User: The target is a contact-dependent growth inhibition system immunity protein from Ruminococcus sp.

Target sequence: MDIYEYSLEELENAPAGEPAIASYVAGTCHAARKKPLSQLSAEEIRLLIGQKTGLQYLLPPAVEMVCAEPLTEVTFYEGDLLNVLLRLDIADWQHNLSELAAFRGMLAREREVIAKSEDVDKDLLQKYL

Starting minibinder: MKEKYTIKFIKFKSKSGGFYDVVVLKDKKTKELIVEPADFKNANKKIMEEIVEYLKEKGISNYKKAEYKPVKNEKGEIVTYTVILKK

Predicted complex (target, then binder):
């Protein structure tokens, strides 16, 4: 059975309760946890990663996206997906060591392109390189 | 939610060096803004105040009143703020 036919709720066996407050981010993440992984948008993946939710299952597609296009814009600025990945602590990759290796490899290969970006926080690159 | 609001994501770098992706929702009818961090666990009130000032400097908001609403986790601890900017 392809894991992309399951939701984060199902894969983590952790049904989400109701959000404590009404907000766009909380509501979007709550609804997104109920969708099959194959139906998640790039925005939903970025928001969930920003909440450090579902990382084991979301880092593979997120790393694939930045490997294909390092400065991809999934919301409103170039490099927004790259930035949310850069902001993760190394420990956050504990279940995704192969994705971490691919991510580091991409950062090294694309160093010059990333260095010219206006919006990527280049101070965070040292953590991975 | 998108039927009621125009939604914009912006990047903000605080004076202390922290990075924040910020969601700005503009009510299509009232033109009030709701400002929330995309990664809301890390934006304290001071950071949200800086973000609101940045929005004013960029001409995104011309507000008269800002209401800072604490966001709490299940333990009752404040983890961030949502801000409502009213004309």
């Amino acid at each position: 059975m392809d894991i992309y036919e399951y939701s984060l709720e199902e894969l983590e066996n952790a049904p989400a309760g109701e959000p404590a407050i009404a907000s766009y981010v909380a509501g979007t993440c709550h609804a997104a946890r109920k969708k099959p992984l194959s139906q998640l948008s790039a925005e939903e993946i970025r928001l969930l990663i920003g909440q450090k939710t579902g990382l084991q299952y979301l880092l593979p597609p997120a790393v694939e996206m930045v490997c294909a296009e390092p400065l991809t814009e999934v919301t409103f600025y170039e490099g927004d997906l790259l930035n949310v990945l850069l902001r993760l602590d190394i420990a956050d990759w504990q279940h995704n060591l192969s994705e971490l290796a691919a991510f580091r490899g991409m950062l090294a290969r694309e160093r010059e392109v990333i260095a010219k970006s206006e919006d990527v926080d280049k101070d965070l690159l040292q953590k991975y390189l | 939610m998108k039927e009621k609001y125009t939604i914009k994501f912006i990047k903000f770098k605080s004076k202390s060096g922290g990075f924040y992706d910020v969601v700005v929702l503009k009510d299509k009818k009232t033109k009030e803004l709701i400002v929330e961090p995309a990664d809301f666990k890390n934006a304290n009130k001071k950071i949200m105040e800086e973000i609101v000032e940045y929005l004013k400097e960029k001409g995104i908001s011309n507000y008269k009143k800002a209401e800072y609403k604490p966001v709490k986790n299940e333990k009752g601890e404040i983890v961030t703020y949502t801000v409502i900017l009213k004309k």

Expert: All structures and binding effects here are computed predictions, not measurements.

User: What does the binder mutant K11H/D39T do?

Expert: The modelled interface deteriorates sharply. K11 lies against target Y77 and D119, while the loop residue D39 forms salt bridges with target R46 and R87. The mutant cannot be placed reliably. Threonine has no charge to offer those arginines, a plausible cause, though the swaps are not tested separately.

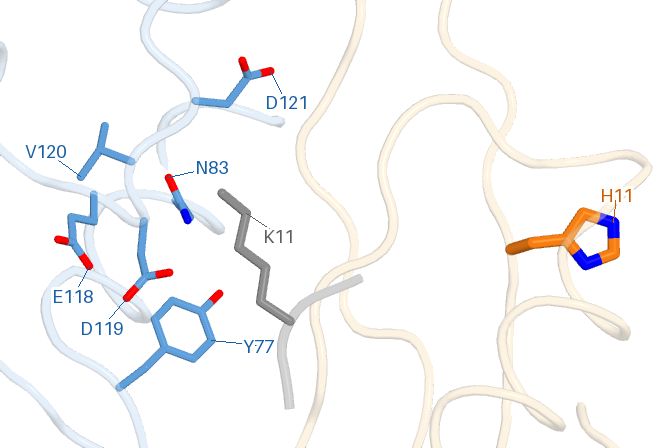
K11H laid onto the earlier pose near target Y77 and D119, with the old side chain gray, the new one orange and target residues blue. Dashes in these pictures mark polar contacts in a single prediction; a bond that most other predictions lack is treated as absent in the text.

User: What about M1G/D21N?

Expert: It is a far poorer predicted binder, with no dependable pose. M1 touches target Y24. D21, on the second strand, pairs with target R46 and R87 and hydrogen-bonds to Y77. Asparagine keeps the shape but removes the charge, and glycine gives up the methionine contact; either could contribute.

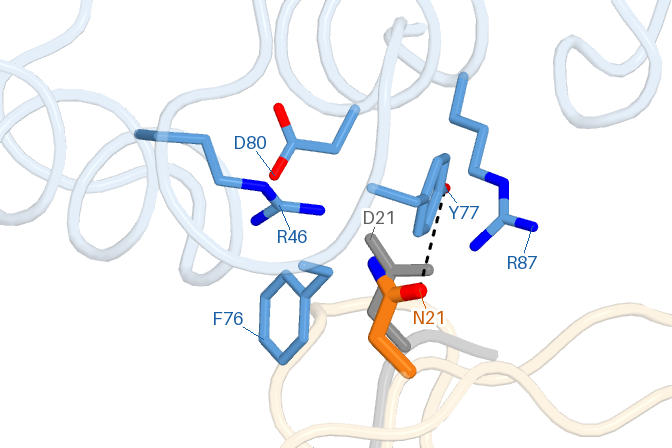
D21N beside target R46, Y77 and R87.

User: And F9M/L25F?

Expert: This is expected to reduce affinity. F9, on the first strand, rests against target Y24, T75 and F76. Methionine keeps the latter two but trades Y24 for R46. Binder F25 touches Y24 as the leucine did, while binder M1 loses it. A flexible chain may suit this aromatic patch less well than a ring.

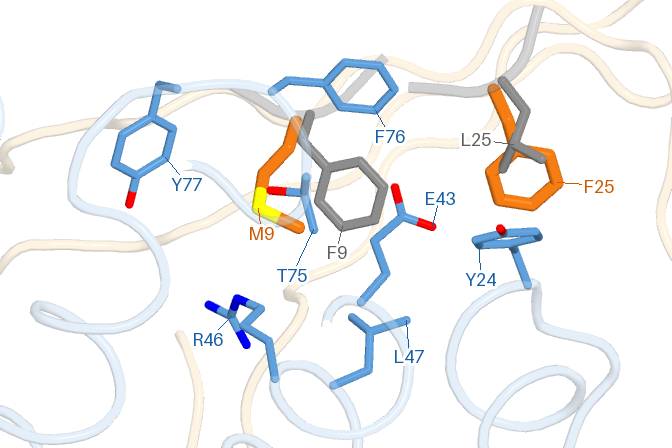
F9M and L25F near target Y24, R46, T75 and F76.

User: How does K11M/A38R fare?

Expert: It is predicted to diminish binding greatly. Methionine removes the positive charge near target D119. A38 hydrogen-bonds to target Q51 through its backbone, and arginine there puts a long, positive side chain near target R46. Crowding or repulsion is conceivable, but the mutant's placement is too uncertain to tell.

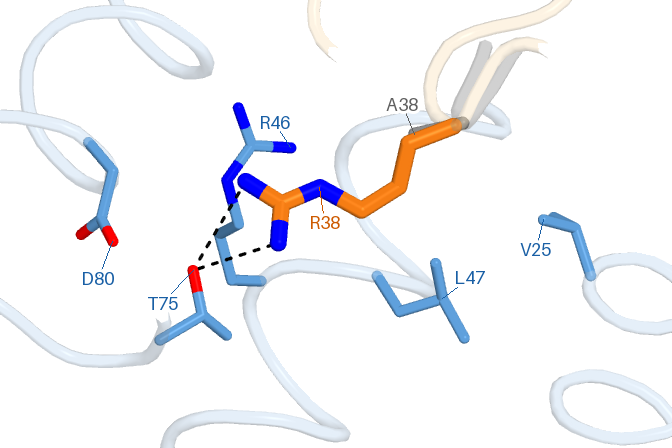
A38R near target V25, R46 and L47.

User: What happens with D21N/A38I?

Expert: The modelled interface deteriorates badly, leaving no trustworthy pose. Binder position 21 again loses the charge that pairs with target R46 and R87, while a branched side chain replaces the small alanine by target Q51. The repeat casts suspicion on D21N without isolating it.

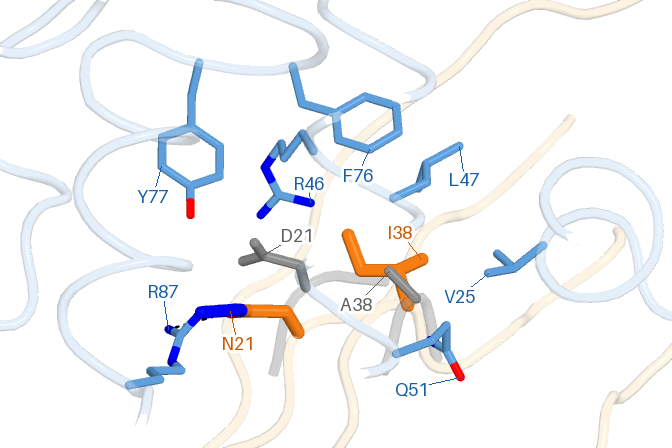
A38I and D21N with target R46, L47, Q51, Y77 and R87.

User: What about two tyrosines, D21Y/E36Y?

Expert: They are expected to reduce affinity severely. E36, on the third strand, hydrogen-bonds to target S23 and the backbone of Y24 and V25. No reliable new contacts are available, but bulky, neutral rings probably reproduce neither that arrangement nor the salt bridges of binder D21.

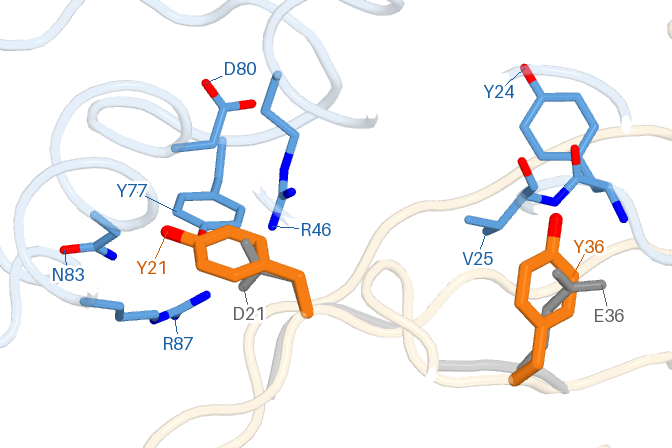
D21Y and E36Y laid onto the earlier pose near target Y24, V25, R46 and R87.

User: And A38K/K72R?

Expert: This makes a much poorer predicted binder, without a credible docking position. K72R is a conservative swap at a residue that only grazes target A20. That leaves A38K the likelier cause, perhaps because it brings length and positive charge next to binder D39 and the target arginines it engages.

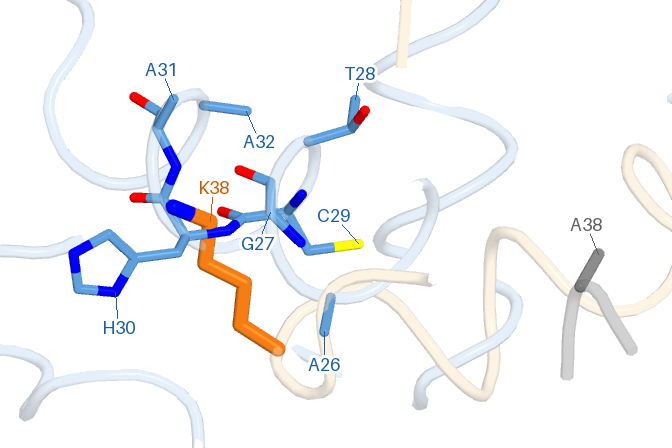
A38K laid onto the earlier pose, with target residues A26 to A32.

User: What does F19I/S61A do?

Expert: The modelled interface improves, and this becomes the best design so far. F19, on the second strand, touches only target D121. Isoleucine lies against target D119, V120 and D121, and its backbone hydrogen-bonds to R87. The smaller, branched side chain may let the strand settle closer. Binder position 61 has no lasting target contact either way, so F19I is the likelier contributor, but both swaps carry forward.

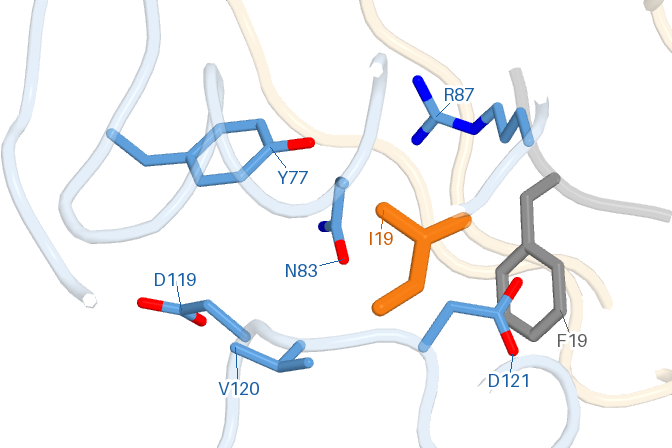
F19I among target R87, D119, V120 and D121.

User: On that background, what about F9E/D39S?

Expert: Predicted binding diminishes steeply, and no pose can be trusted. Glutamate puts a charge where a ring met target Y24, T75 and F76, while serine removes the charge facing target R46 and R87. Both look like chemical mismatches.

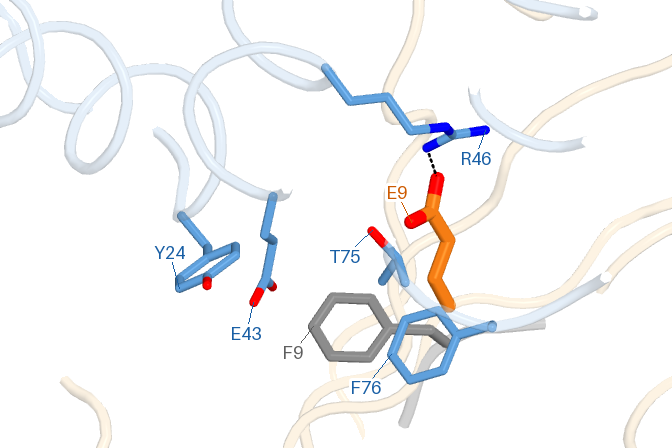
F9E near target Y24, T75 and F76.

User: Those are drastic swaps. How about the subtler I19V/D39N?

Expert: This is also a far poorer predicted binder. Valine retains target D121 but loses D119, V120 and the backbone bond to R87. Binder N39 hydrogen-bonds to the backbone of target G50 instead of bridging to the arginines. Binder F9 also leaves target Y24, and D21 sits less snugly against R46. Small changes in length and charge together appear to loosen much of the interface.

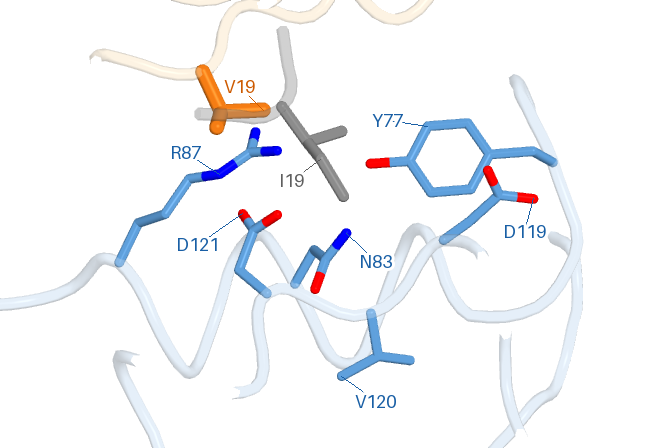
I19V near target R87, D119, V120 and D121.

User: What of D21E/E36R?

Expert: The modelled interface deteriorates heavily, with no convincing pose. Glutamate preserves the charge of D21 but may be too long for its place among target R46, F76, Y77 and R87. Arginine cannot accept the hydrogen bonds that E36 takes from the backbone of target Y24 and V25. That alone might explain the result, so D21E remains unresolved.

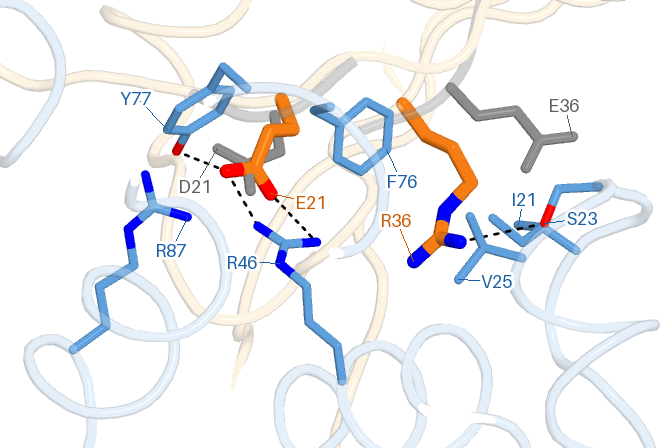
D21E and E36R near target S23, V25, R46, Y77 and R87.

User: And trimming side chains with K11G/V71A?

Expert: Predicted binding is essentially unchanged, so the best design so far stays. K11 has a salt bridge to target D119 and lies against Y77, whereas glycine merely brushes Y77. Binder A71 still touches target I21, and binder F40 gains contacts with I21 and A26. Unless these compensate, the lysine contributes little, which points toward the partner swaps in the earlier K11 mutants.

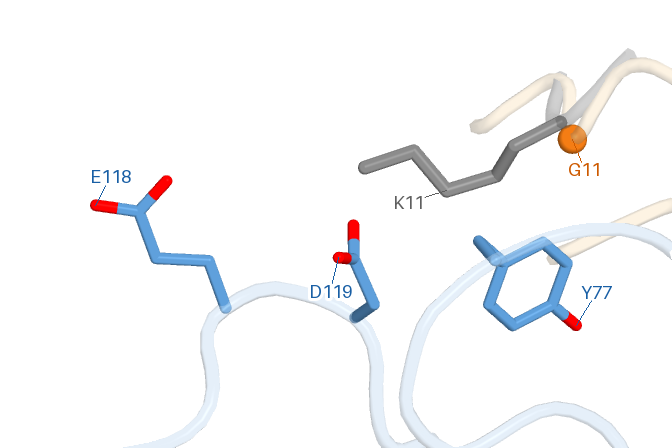
K11G near target Y77 and D119.

User: What does D21N/D39S give?

Expert: A much poorer predicted binder that cannot be positioned with confidence. Both aspartates pair with target R46 and R87, and both replacements are neutral. Side chains that can still hydrogen-bond appear to be no substitute for negative charge at this site.

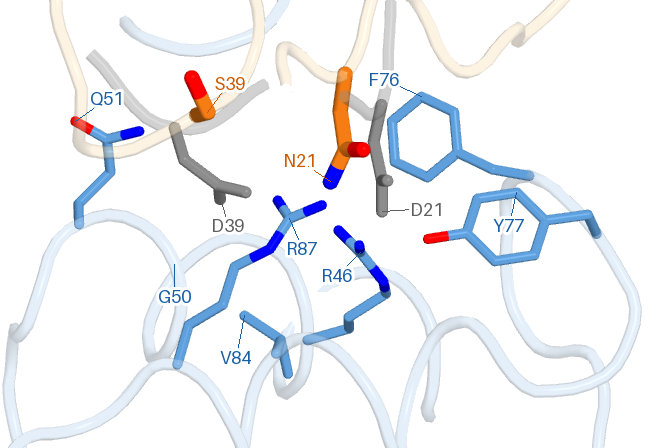
D21N and D39S near target R46, G50, Y77 and R87.

User: How about F9D/A38I?

Expert: It is expected to reduce affinity substantially. Binder D9 gains a salt bridge with target R46 and touches Y77, but abandons Y24, T75 and F76 and approaches the like-charged D80. Binder I38 meets target L47 and G50 instead of F76. The pose shifts, and binder M1 and K11 lose contacts. A new salt bridge apparently cannot make up for this rearrangement.

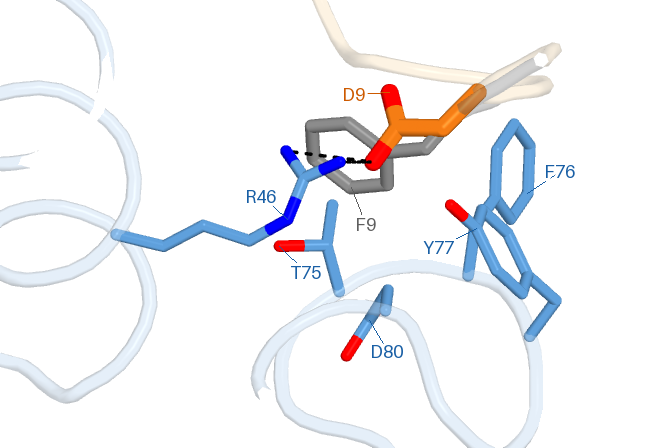
F9D near target R46, F76, Y77 and D80, with the old binder laid onto the new pose.

User: And F9L/P70R?

Expert: The modelled interface deteriorates. Leucine keeps target T75 and F76 but, like methionine, misses Y24. The pose shifts, with binder D21 and V23 leaving target F76 and binder I19 leaving D119. Hydrophobicity alone may be insufficient at position 9. Binder position 70 makes no persistent target contact, though replacing proline could affect its strand.

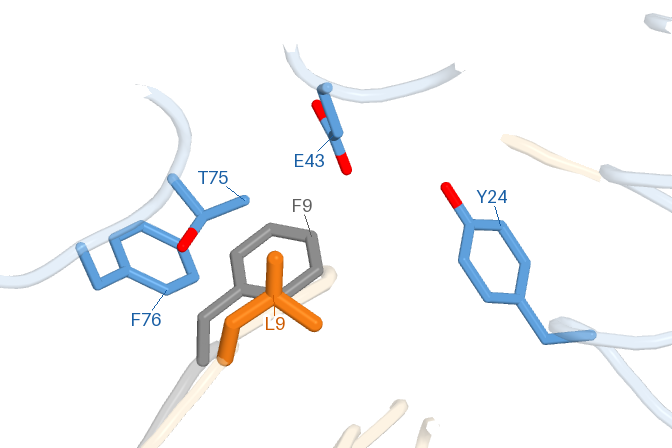
F9L near target Y24, T75 and F76.

User: What happens with V23I/F40W?

Expert: This is predicted to boost binding, and both swaps join the best design so far. Binder I23 touches target Y24 and F76 as valine did, with an extra carbon. The loop residue W40 keeps the phenylalanine's contacts with target V25 and Q51 and adds A26, although binder E36 loses some contact with Y24. Fuller coverage of nonpolar surface probably helps, but neither swap can be credited alone.

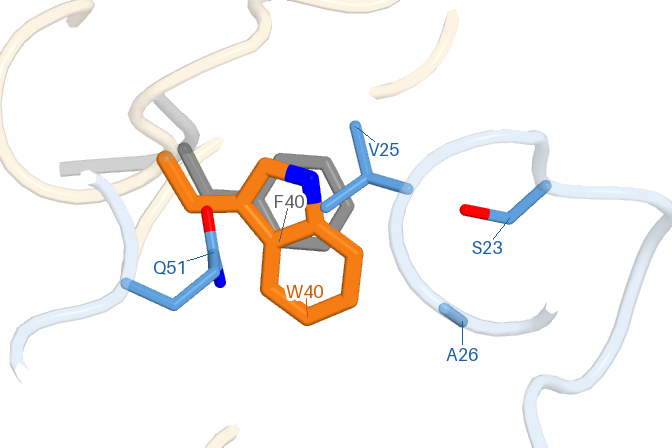
F40W near target V25, A26 and Q51.

User: From there, what about A38F/D39N?

Expert: The pair is expected to reduce affinity markedly. Binder F38 adds target R46 and L47 to the alanine's F76 contact and hydrogen-bonds to Q51 through its backbone. Binder N39, however, only touches target R87, with no salt bridges. Binder F9 loses target Y24, and E36 loses its bond to S23. Added bulk does not seem to replace charge pairing and may itself displace neighbors.

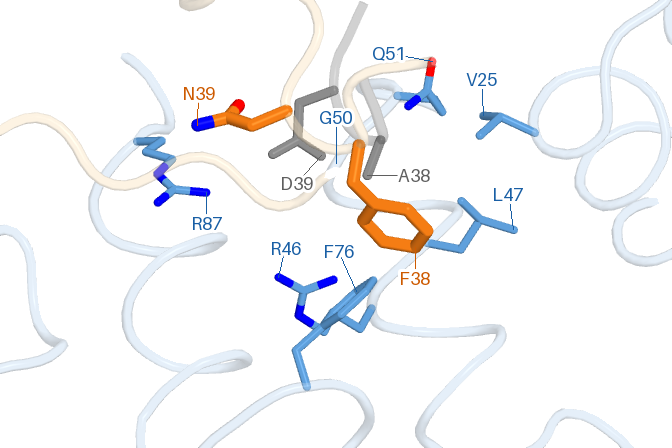
A38F and D39N near target R46, L47, Q51, F76 and R87.

User: And I19V/V22A?

Expert: The modelled interface deteriorates greatly. Binder V19 keeps the backbone bond to target R87 and touches Y77, but loses D119 and D121. Binder position 22 only skims target F76 before and after, though alanine might weaken the strand. Binder D21 also fits less closely against target R46. Both I19V mutants lose D119, suggesting that isoleucine's reach matters, although neither isolates it.

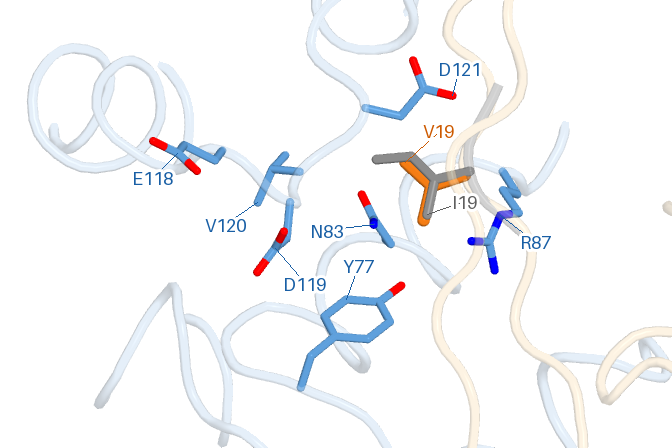
I19V near target Y77, R87, D119 and D121.

User: Which design comes out best, and what does this target want?

Expert: The best is F19I/V23I/F40W/S61A, a far better predicted binder than the start, with a confidently modelled interface.

Final sequence: MKEKYTIKFIKFKSKSGGIYDVIVLKDKKTKELIVEPADWKNANKKIMEEIVEYLKEKGIANYKKAEYKPVKNEKGEIVTYTVILKK

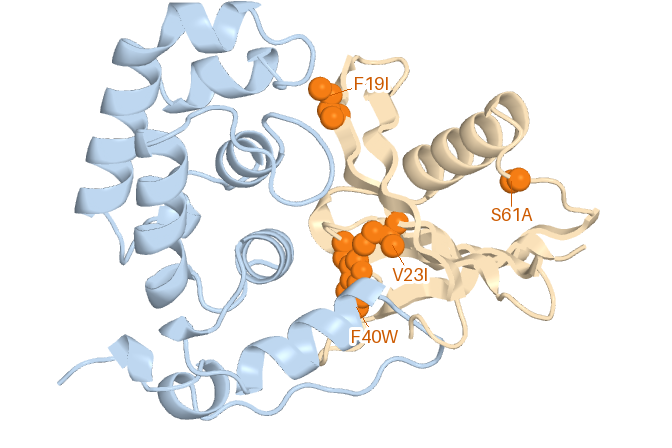
The final complex, with the target pale blue, the binder pale orange and the side chains changed from the start as orange spheres.

Every mutant combines swaps, so preferences at single positions are inferences. The predictions favor aspartates at binder positions 21 and 39, facing target R46 and R87, and glutamate at 36 to accept hydrogen bonds from the backbone of target Y24 and V25.

Around this polar center they favor well-fitted hydrophobic side chains: phenylalanine at 9 across target Y24, T75 and F76, isoleucine at 23 against Y24 and F76, and tryptophan at 40 over V25, A26 and Q51. Binder M1, I7 and L25 complete the cover of target Y24. At binder position 19, isoleucine is favored over phenylalanine or valine beside target D119 and D121. Binder positions 11 and 71 appear more tolerant.

The predictions argue against neutralizing either aspartate, replacing E36 with tyrosine or arginine, putting acidic or aliphatic residues at position 9, and enlarging A38, even when a larger side chain adds contacts.